# Side-chain replacements in a nanobody directed at a Pseudomonas DUF4224 protein

The binder, a 124-residue nanobody, covers a largely helical surface on a DUF4224 domain-containing protein from Pseudomonas, where nonpolar side chains are bordered by polar groups and loops. All structures and binding outcomes here come from computation, not from experiment.

Target sequence: MDGIQFLSHEDVCTLTGAKTKAGQVMVLKRNGIRHTIKRNGWPCVITSALMSEPVATIEKQVWQPRKAG

Starting nanobody: QVKLEESGGGSVQTGGSLRLTCAASGRTSGIVVMGWFRQAPGKEREFVSGIIWSNGITGYADSVKGRFTISRDNAKNTVDLQMNSLKPEDTAIYYCAAIAFDPSMPGGNLYNYWGQGTQVTVSS

Modelled complex:
């Protein structure tokens, strides 16, 4: 049994169409794709997040609003 | 764009095997994931298996682990699903699907390309 596997940075760029930290996170959240944020601020996408039904499931546990108005 | 064509569906007995093939054509360089979904009559479509195009990491639904094997051939732009130990509950239309970058729809496009589907029927 393999443990957690991650998309490469290049794959995340292709997946989101974005090359900035904020752009990638915004697209991942908007599309309900499960992800975590690395200490350097870049999102990290586990492969299993892409290995599920294409339903509108909201990723809710790691993303929070960082912008105050 | 990316076009996906499935083949290999059919009817088999319980315990039998089938091999599905999905051929990708068009702008295949932007593919991130290729995979398989299935939908039985009256049921919601469900994920079956997928493979990360760049590195070959695979994933499987719990219901098919140990029985189905996904593989890719980057030279042919194909993905195969070897389905062994088939059960009646595996009966469904199987769809090839891909997550691929699409410049006309920038941003996160989950499975945005789909094949026409191929019927798999497993009889008792």
């Amino acid at each position: 049994m393999d443990g957690i596997q991650f998309l490469s940075h290049e794959d995340v760029c292709t997946l989101t169409g974005a090359k900035t930290k904020a752009g990638q996170v915004m697209v991942l959240k908007r599309n309900g794709i499960r992800h975590t944020i690395k200490r350097n601020g870049w999102p990290c996408v586990i492969t299993s997040a892409l290995m599920s039904e294409p339903v509108a499931t909201i990723e809710k546990q790691v993303w929070q609003p960082r912008k105050a108005g | 764009q990316v076009k996906l064509e499935e083949s290999g569906g059919g009817s088999v007995q319980t315990g039998g095997s089938l091999r599905l093939t999905c051929a990708a054509s068009g702008r295949t360089s932007g593919i991130v994931v290729m995979g398989w979904f299935r939908q039985a009559p009256g049921k919601e479509r469900e994920f079956v298996s997928g493979i990360i195009w760049s590195n070959g990491i695979t994933g499987y639904a719990d219901s098919v682990k140990g029985r189905f094997t996904i593989s890719r051939d980057n030279a042919k732009n194909t993905v195969d699903l070897q389905m062994n130990s088939l059960k009646p509950e595996d009966t469904a239309i199987y769809y090839c699907a891909a997550i691929a970058f699409d410049p006309s729809m920038p941003g996160g496009n989950l499975y945005n390309y789909w094949g026409q589907g191929t019927q798999v029927t497993v009889s008792s």

Numbering is sequential along each chain, not by an antibody scheme. Initially, the binder's CDR1 lies against target Thr14, Leu15 and Leu50, CDR2 against Gln5, Leu7, Asp11, Thr47 and Met51, and CDR3 against Gly17, Asn31, Ile33 and Leu50. Aromatic framework residues cover target Met51 through Pro54. Each trial modifies the running best, which changes only when a variant outranks it.

## 1. Position 51

Tryptophan goes in place of CDR2's Ile51, which only grazes target Met51. The ranking is essentially unchanged. Tryptophan makes the same marginal contact, so its bulk apparently adds little interface.

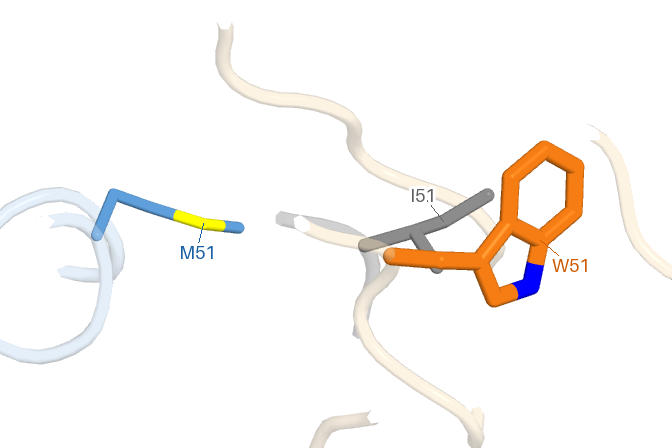
Tryptophan in place of Ile51 near target Met51, with old side chains gray, new ones orange and target residues blue in all close-ups. Each close-up shows one of several predicted models, with close polar atoms joined by dashes; the text follows the consensus of the predictions, so the two can differ.

## 2. Positions 101, 102 and 111

CDR3 receives tyrosine in place of Phe101, asparagine in place of Asp102 and phenylalanine in place of Tyr111. Phe101 rests on target Gly17, Asp102 has no lasting contact, and Tyr111 lies against target Leu50, hydrogen-bonding to its backbone. Predicted affinity stays level. Tyr101 additionally reaches target Thr16, while Phe111, lacking the hydroxyl, loses the bond and most of the packing. Gain and loss may cancel.

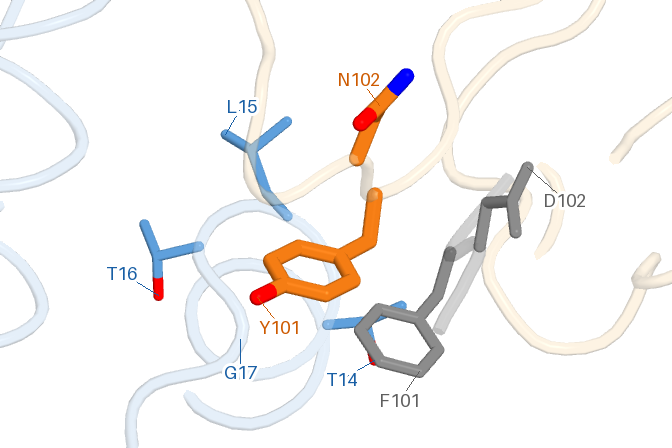
Tyr101 and Asn102 in place of phenylalanine and aspartate, with target Thr14 through Gly17.

## 3. Position 99

Valine is put in place of CDR3's Ile99, which presses against target Leu50. The variant ranks about the same. The pose shifts and valine merely brushes target Leu15, suggesting that the original contact is dispensable.

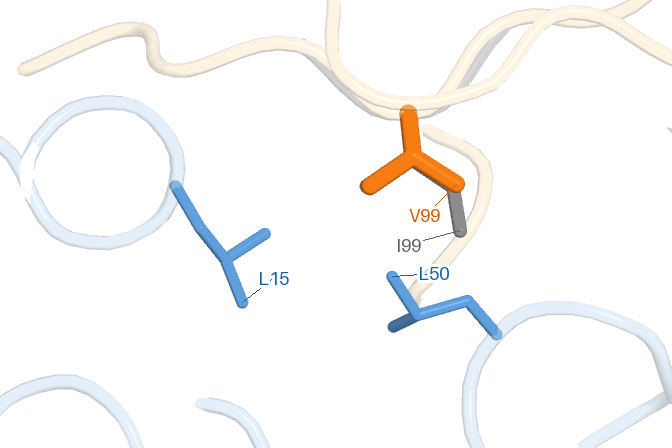
Valine in place of Ile99 near target Leu15 and Leu50, with the old binder overlaid on the new pose.

## 4. Positions 32, 107 and 108

This trial combines isoleucine in place of CDR1's Val32 with aspartate in place of Gly107 and histidine in place of Gly108 in CDR3. Val32 contacts target Thr14 and Leu15, Gly107 has no steady partner, and Gly108's backbone hydrogen-bonds to target Asn31. Predicted binding is comparable. Those contacts persist and Asp107 forms a salt bridge with target Arg30, but binder Tyr111 loses its packing against Leu50, possibly offsetting the gain.

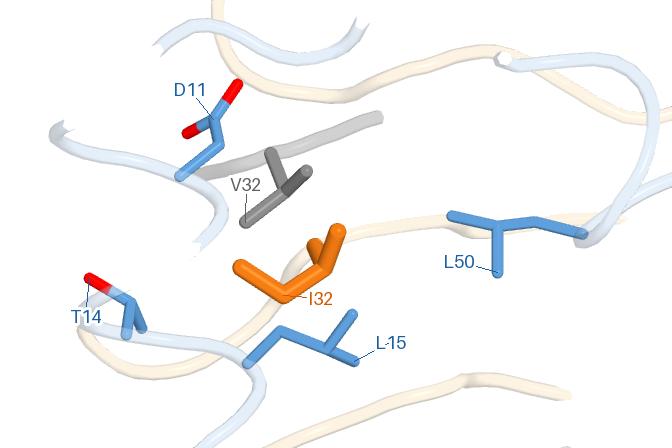
Isoleucine in place of Val32, with target Asp11, Thr14, Leu15 and Leu50.

## 5. Position 110

Arginine goes in place of CDR3's Leu110, which sits against target Ile33 and Leu50. The variant ranks better and becomes the running best. Arg110 reaches target Val55 and hydrogen-bonds to the backbone of Pro54, while binder Tyr111 moves its hydrogen bond from Leu50 to Met51. Arginine probably suits this site because its long stem can pack while its tip donates hydrogen bonds to backbone carbonyls.

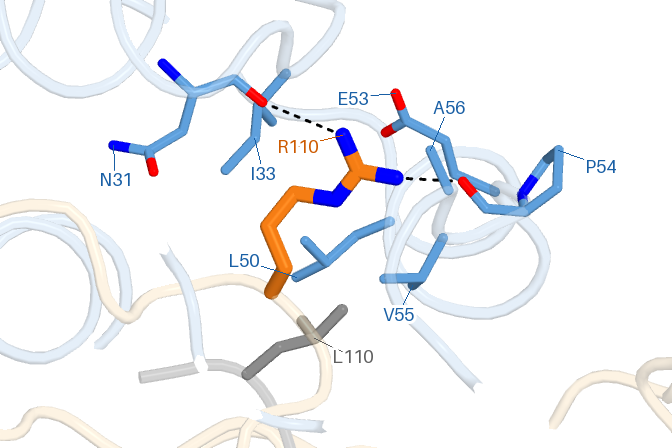
Arginine in place of Leu110, with target Ile33, Leu50, Pro54 and Val55.

## 6. Positions 105, 106 and 109

CDR3 takes glutamine in place of Met105, arginine in place of Pro106 and valine in place of Asn109. Met105 has no stable target contact, Pro106 skims target Val27 and Arg30, and Asn109 skims Asn31. Predicted affinity is higher, and all three are carried forward. Gln105 and Val109 add no firm contact, and Arg106 brings a like charge near Arg30, so the contacts neither explain the gain nor single out its source.

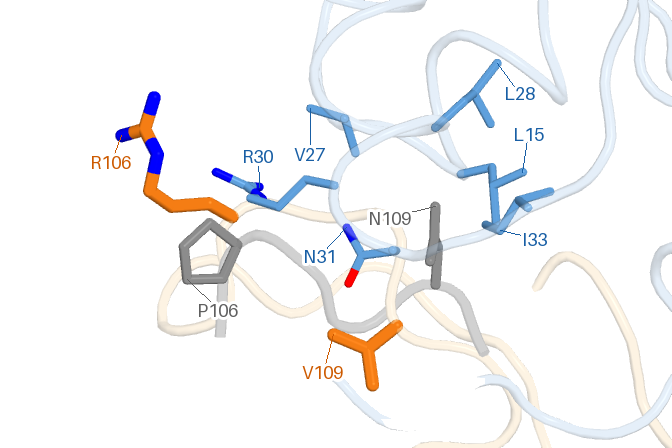
Arg106 and Val109 in place of proline and asparagine, near target Val27, Arg30 and Asn31.

## 7. Position 106

Asparagine is tried in place of Arg106, which lies near the positive charge of target Arg30. The replacement is computed to be unfavorable. Asn106 only grazes Arg30 and Asn31. Removing the like charge brings no net benefit, perhaps because arginine's reach matters more.

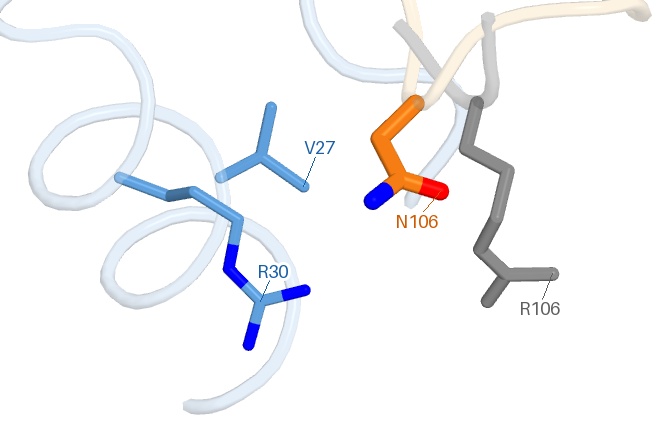
Asparagine in place of Arg106, with target Val27 and Arg30.

## 8. Position 110

Glycine goes in place of Arg110, which in the running best contacts target Ile33, Leu50 and Val55 and hydrogen-bonds to the backbone of Leu50, Glu53 and Pro54. Predicted binding is weaker. Glycine keeps none of these contacts and the pose shifts. New packing by binder Phe37 and Val109 apparently cannot compensate.

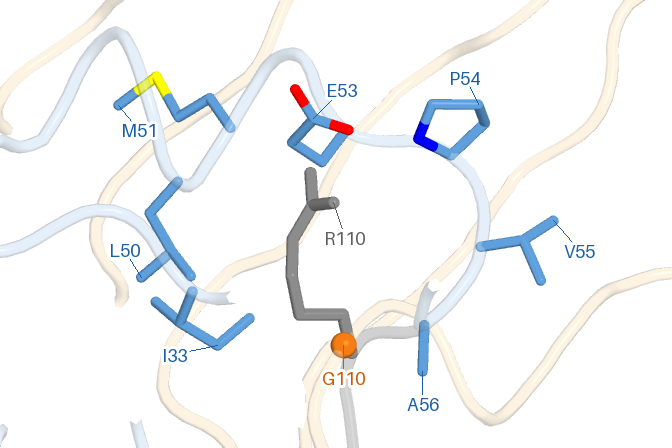
Glycine in place of Arg110, with target Ile33, Leu50 and Glu53 through Val55.

## 9. Position 54

Proline is put in place of CDR2's Ser54, a hydrogen-bond partner of target Asp11. The variant ranks far worse and yields no reliable binding arrangement. Proline cannot donate a hydrogen bond and restricts the backbone, and either property could be responsible.

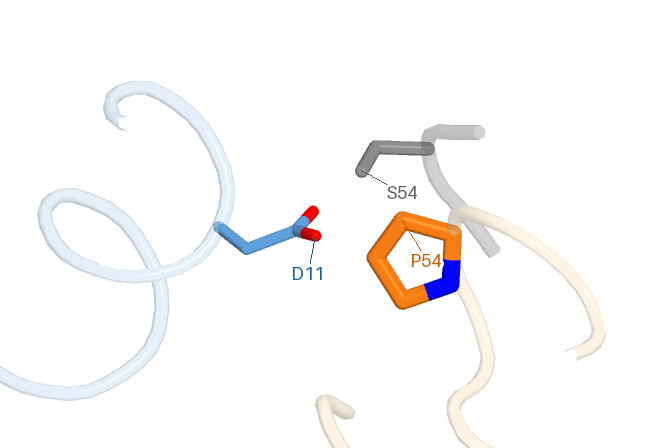
Proline in place of Ser54, with target Asp11.

## 10. Position 101

Histidine goes in place of Phe101, which now covers target Thr14, Thr16 and Gly17. Predicted affinity is lower. His101 retains only Thr14, and binder Arg110 loses its bond to Pro54. A larger, less polar ring seems to cover this patch better, consistent with tyrosine being tolerated in trial 2.

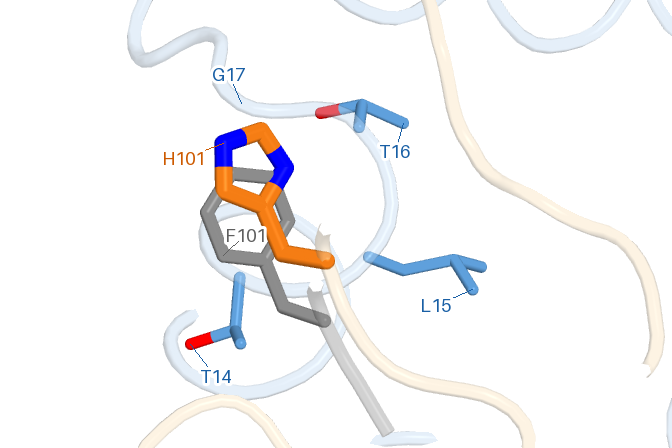
Histidine in place of Phe101, with target Thr14 through Gly17.

## 11. Position 52

Tyrosine is tried in place of CDR2's Ile52, which nestles among target Leu7, Thr47 and Met51. Predicted binding is much weaker, and the complex cannot be modelled with confidence. The long, rigid ring is probably too large for this space.

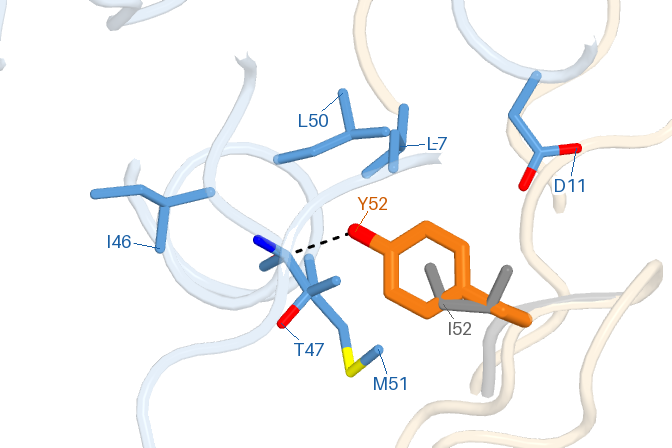
Tyrosine in place of Ile52, with target Leu7, Thr47 and Met51.

## 12. Position 59

Alanine goes in place of CDR2's Gly59, which has only slight contact with target Met51. The replacement is computed to be favorable and joins the running best. The added methyl group rests against Met51, plausibly filling a small gap, although binder Arg110 loses its bond to Pro54.

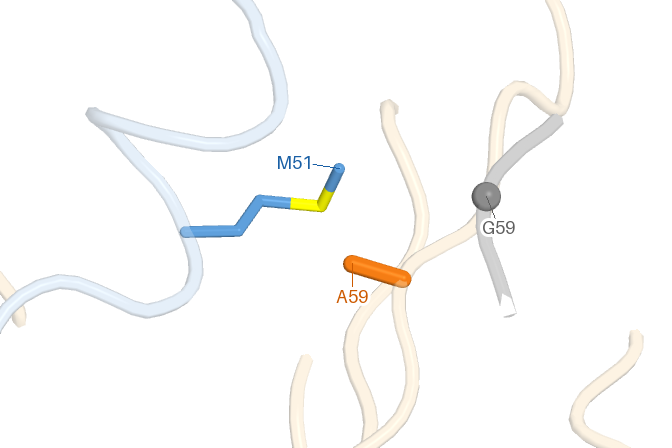
Alanine in place of Gly59, with target Met51.

## 13. Position 59

Tryptophan is put in place of Ala59, the methyl contact with target Met51. This variant ranks far worse. Trp59 reaches both Ser48 and Met51, but the pose shifts, separating binder Val33 from Met51 and Ile57 from Thr47, and breaking Gly107's bond to Asn31. Despite new contacts elsewhere, the site appears to have room only for a small group.

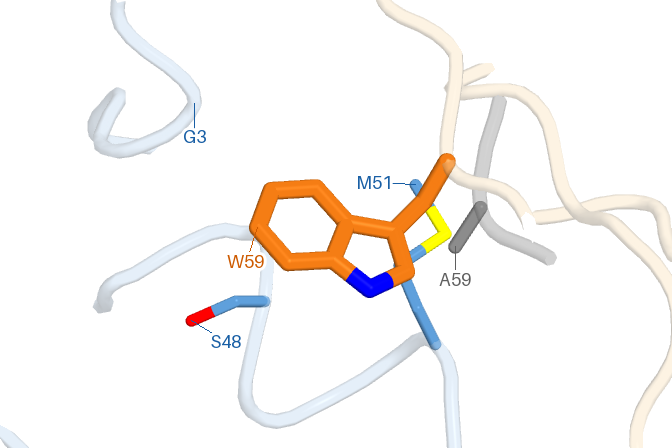
Tryptophan in place of Ala59, with target Ser48 and Met51.

## 14. Position 104

Aspartate goes in place of CDR3's Ser104, which has no persistent target contact. Predicted affinity drops. Asp104 also lacks a partner, so the contacts leave this result unexplained.

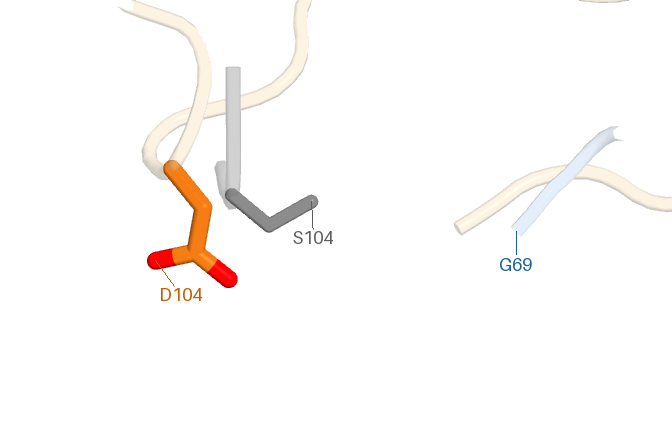
Aspartate in place of Ser104, with target Gly69.

## 15. Position 106

Glutamine is tried in place of Arg106, which now lies against target Arg30 despite their like charges. The design ranks worse. Gln106 holds no steady contact. Together with the asparagine result, this suggests that arginine's packing outweighs the repulsion.

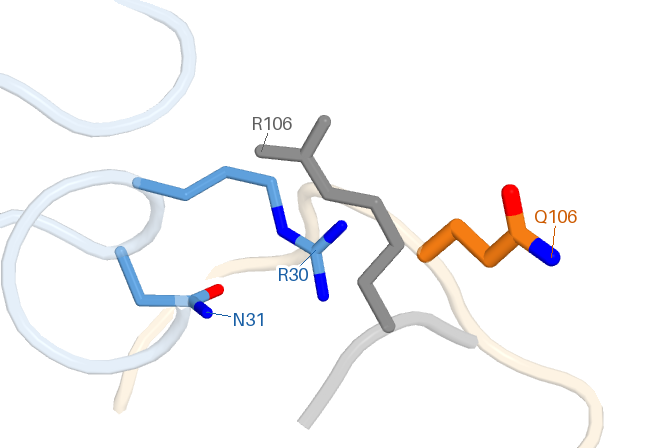
Glutamine in place of Arg106, with target Arg30 and Asn31.

## 16. Position 110

Alanine goes in place of Arg110, which contacts target Ile33 and Leu50 and hydrogen-bonds to the backbone of Leu50 and Glu53. Predicted binding is far weaker. Ala110 touches only Val55, the pose shifts, and binder Gly108 loses its backbone bond to target Leu15. Like glycine, alanine seems too short to hold CDR3 in position.

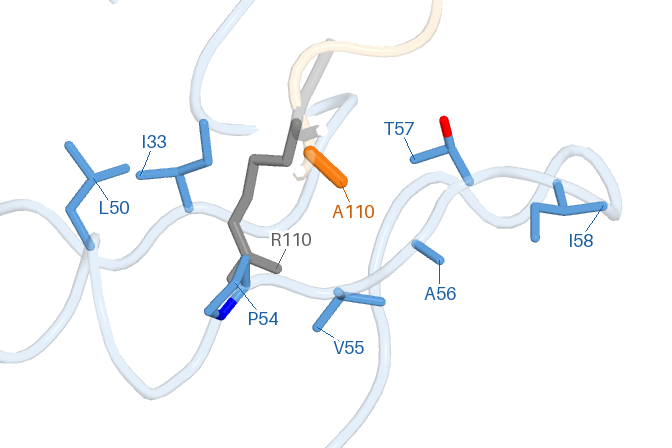
Alanine in place of Arg110, with target Ile33, Leu50 and Val55.

## 17. Position 107

Lysine is put in place of Gly107, whose backbone hydrogen-bonds to target Asn31. The change is computed to be unfavorable. Lys107 meets target Arg30, but the Asn31 bond disappears, as do binder Gly108's bond to Leu15 and Phe101's contact with Thr14. Added positive charge may disturb the loop, since aspartate was tolerated here among the replacements of trial 4.

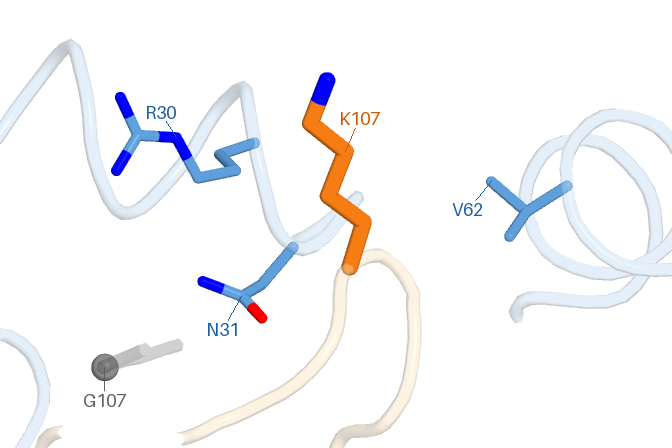
Lysine in place of Gly107 near target Arg30 and Asn31, with the old binder overlaid on the new pose.

## The final design and what the target favors

The overall best, from trial 12, carries Ala59, Gln105, Arg106, Val109 and Arg110. It ranks far better than the start, and its predicted interface is moderately confident.

Final nanobody: QVKLEESGGGSVQTGGSLRLTCAASGRTSGIVVMGWFRQAPGKEREFVSGIIWSNGITAYADSVKGRFTISRDNAKNTVDLQMNSLKPEDTAIYYCAAIAFDPSQRGGVRYNYWGQGTQVTVSS

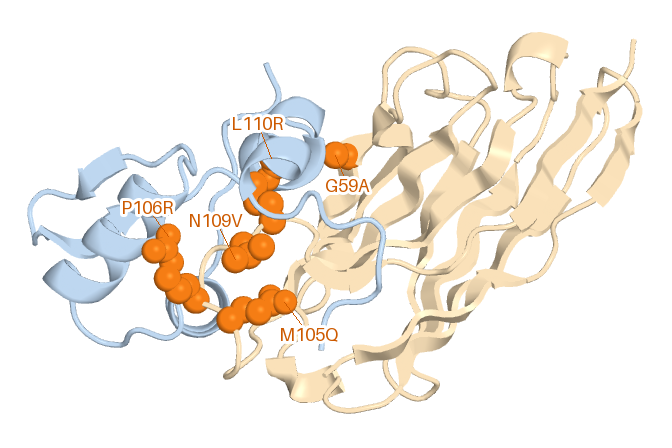
The final complex, with the target pale blue, the binder pale orange and side chains that differ from the start as orange spheres.

The predictions favor closely fitted nonpolar side chains around target Leu7, Thr47 and Met51, notably isoleucine at binder position 52 and alanine at 59. Binder Val32, Val33 and Phe47 extend this cover across target Leu15, Leu50 and Met51, and phenylalanine at 101 suits Thr14 and Gly17.

Among polar contacts, they favor a hydrogen-bond donor such as serine at binder position 54, facing target Asp11, and arginine at 110, which combines packing against Ile33 and Leu50 with bonds to the target backbone. Arginine is also preferred to neutral amides at 106, while glycines at 107 and 108 supply backbone bonds to target Asn31 and Leu15.

The predictions argue against large aromatics at binder positions 52 and 59, proline at 54, histidine at 101, aspartate at 104, lysine at 107 and very short residues at 110.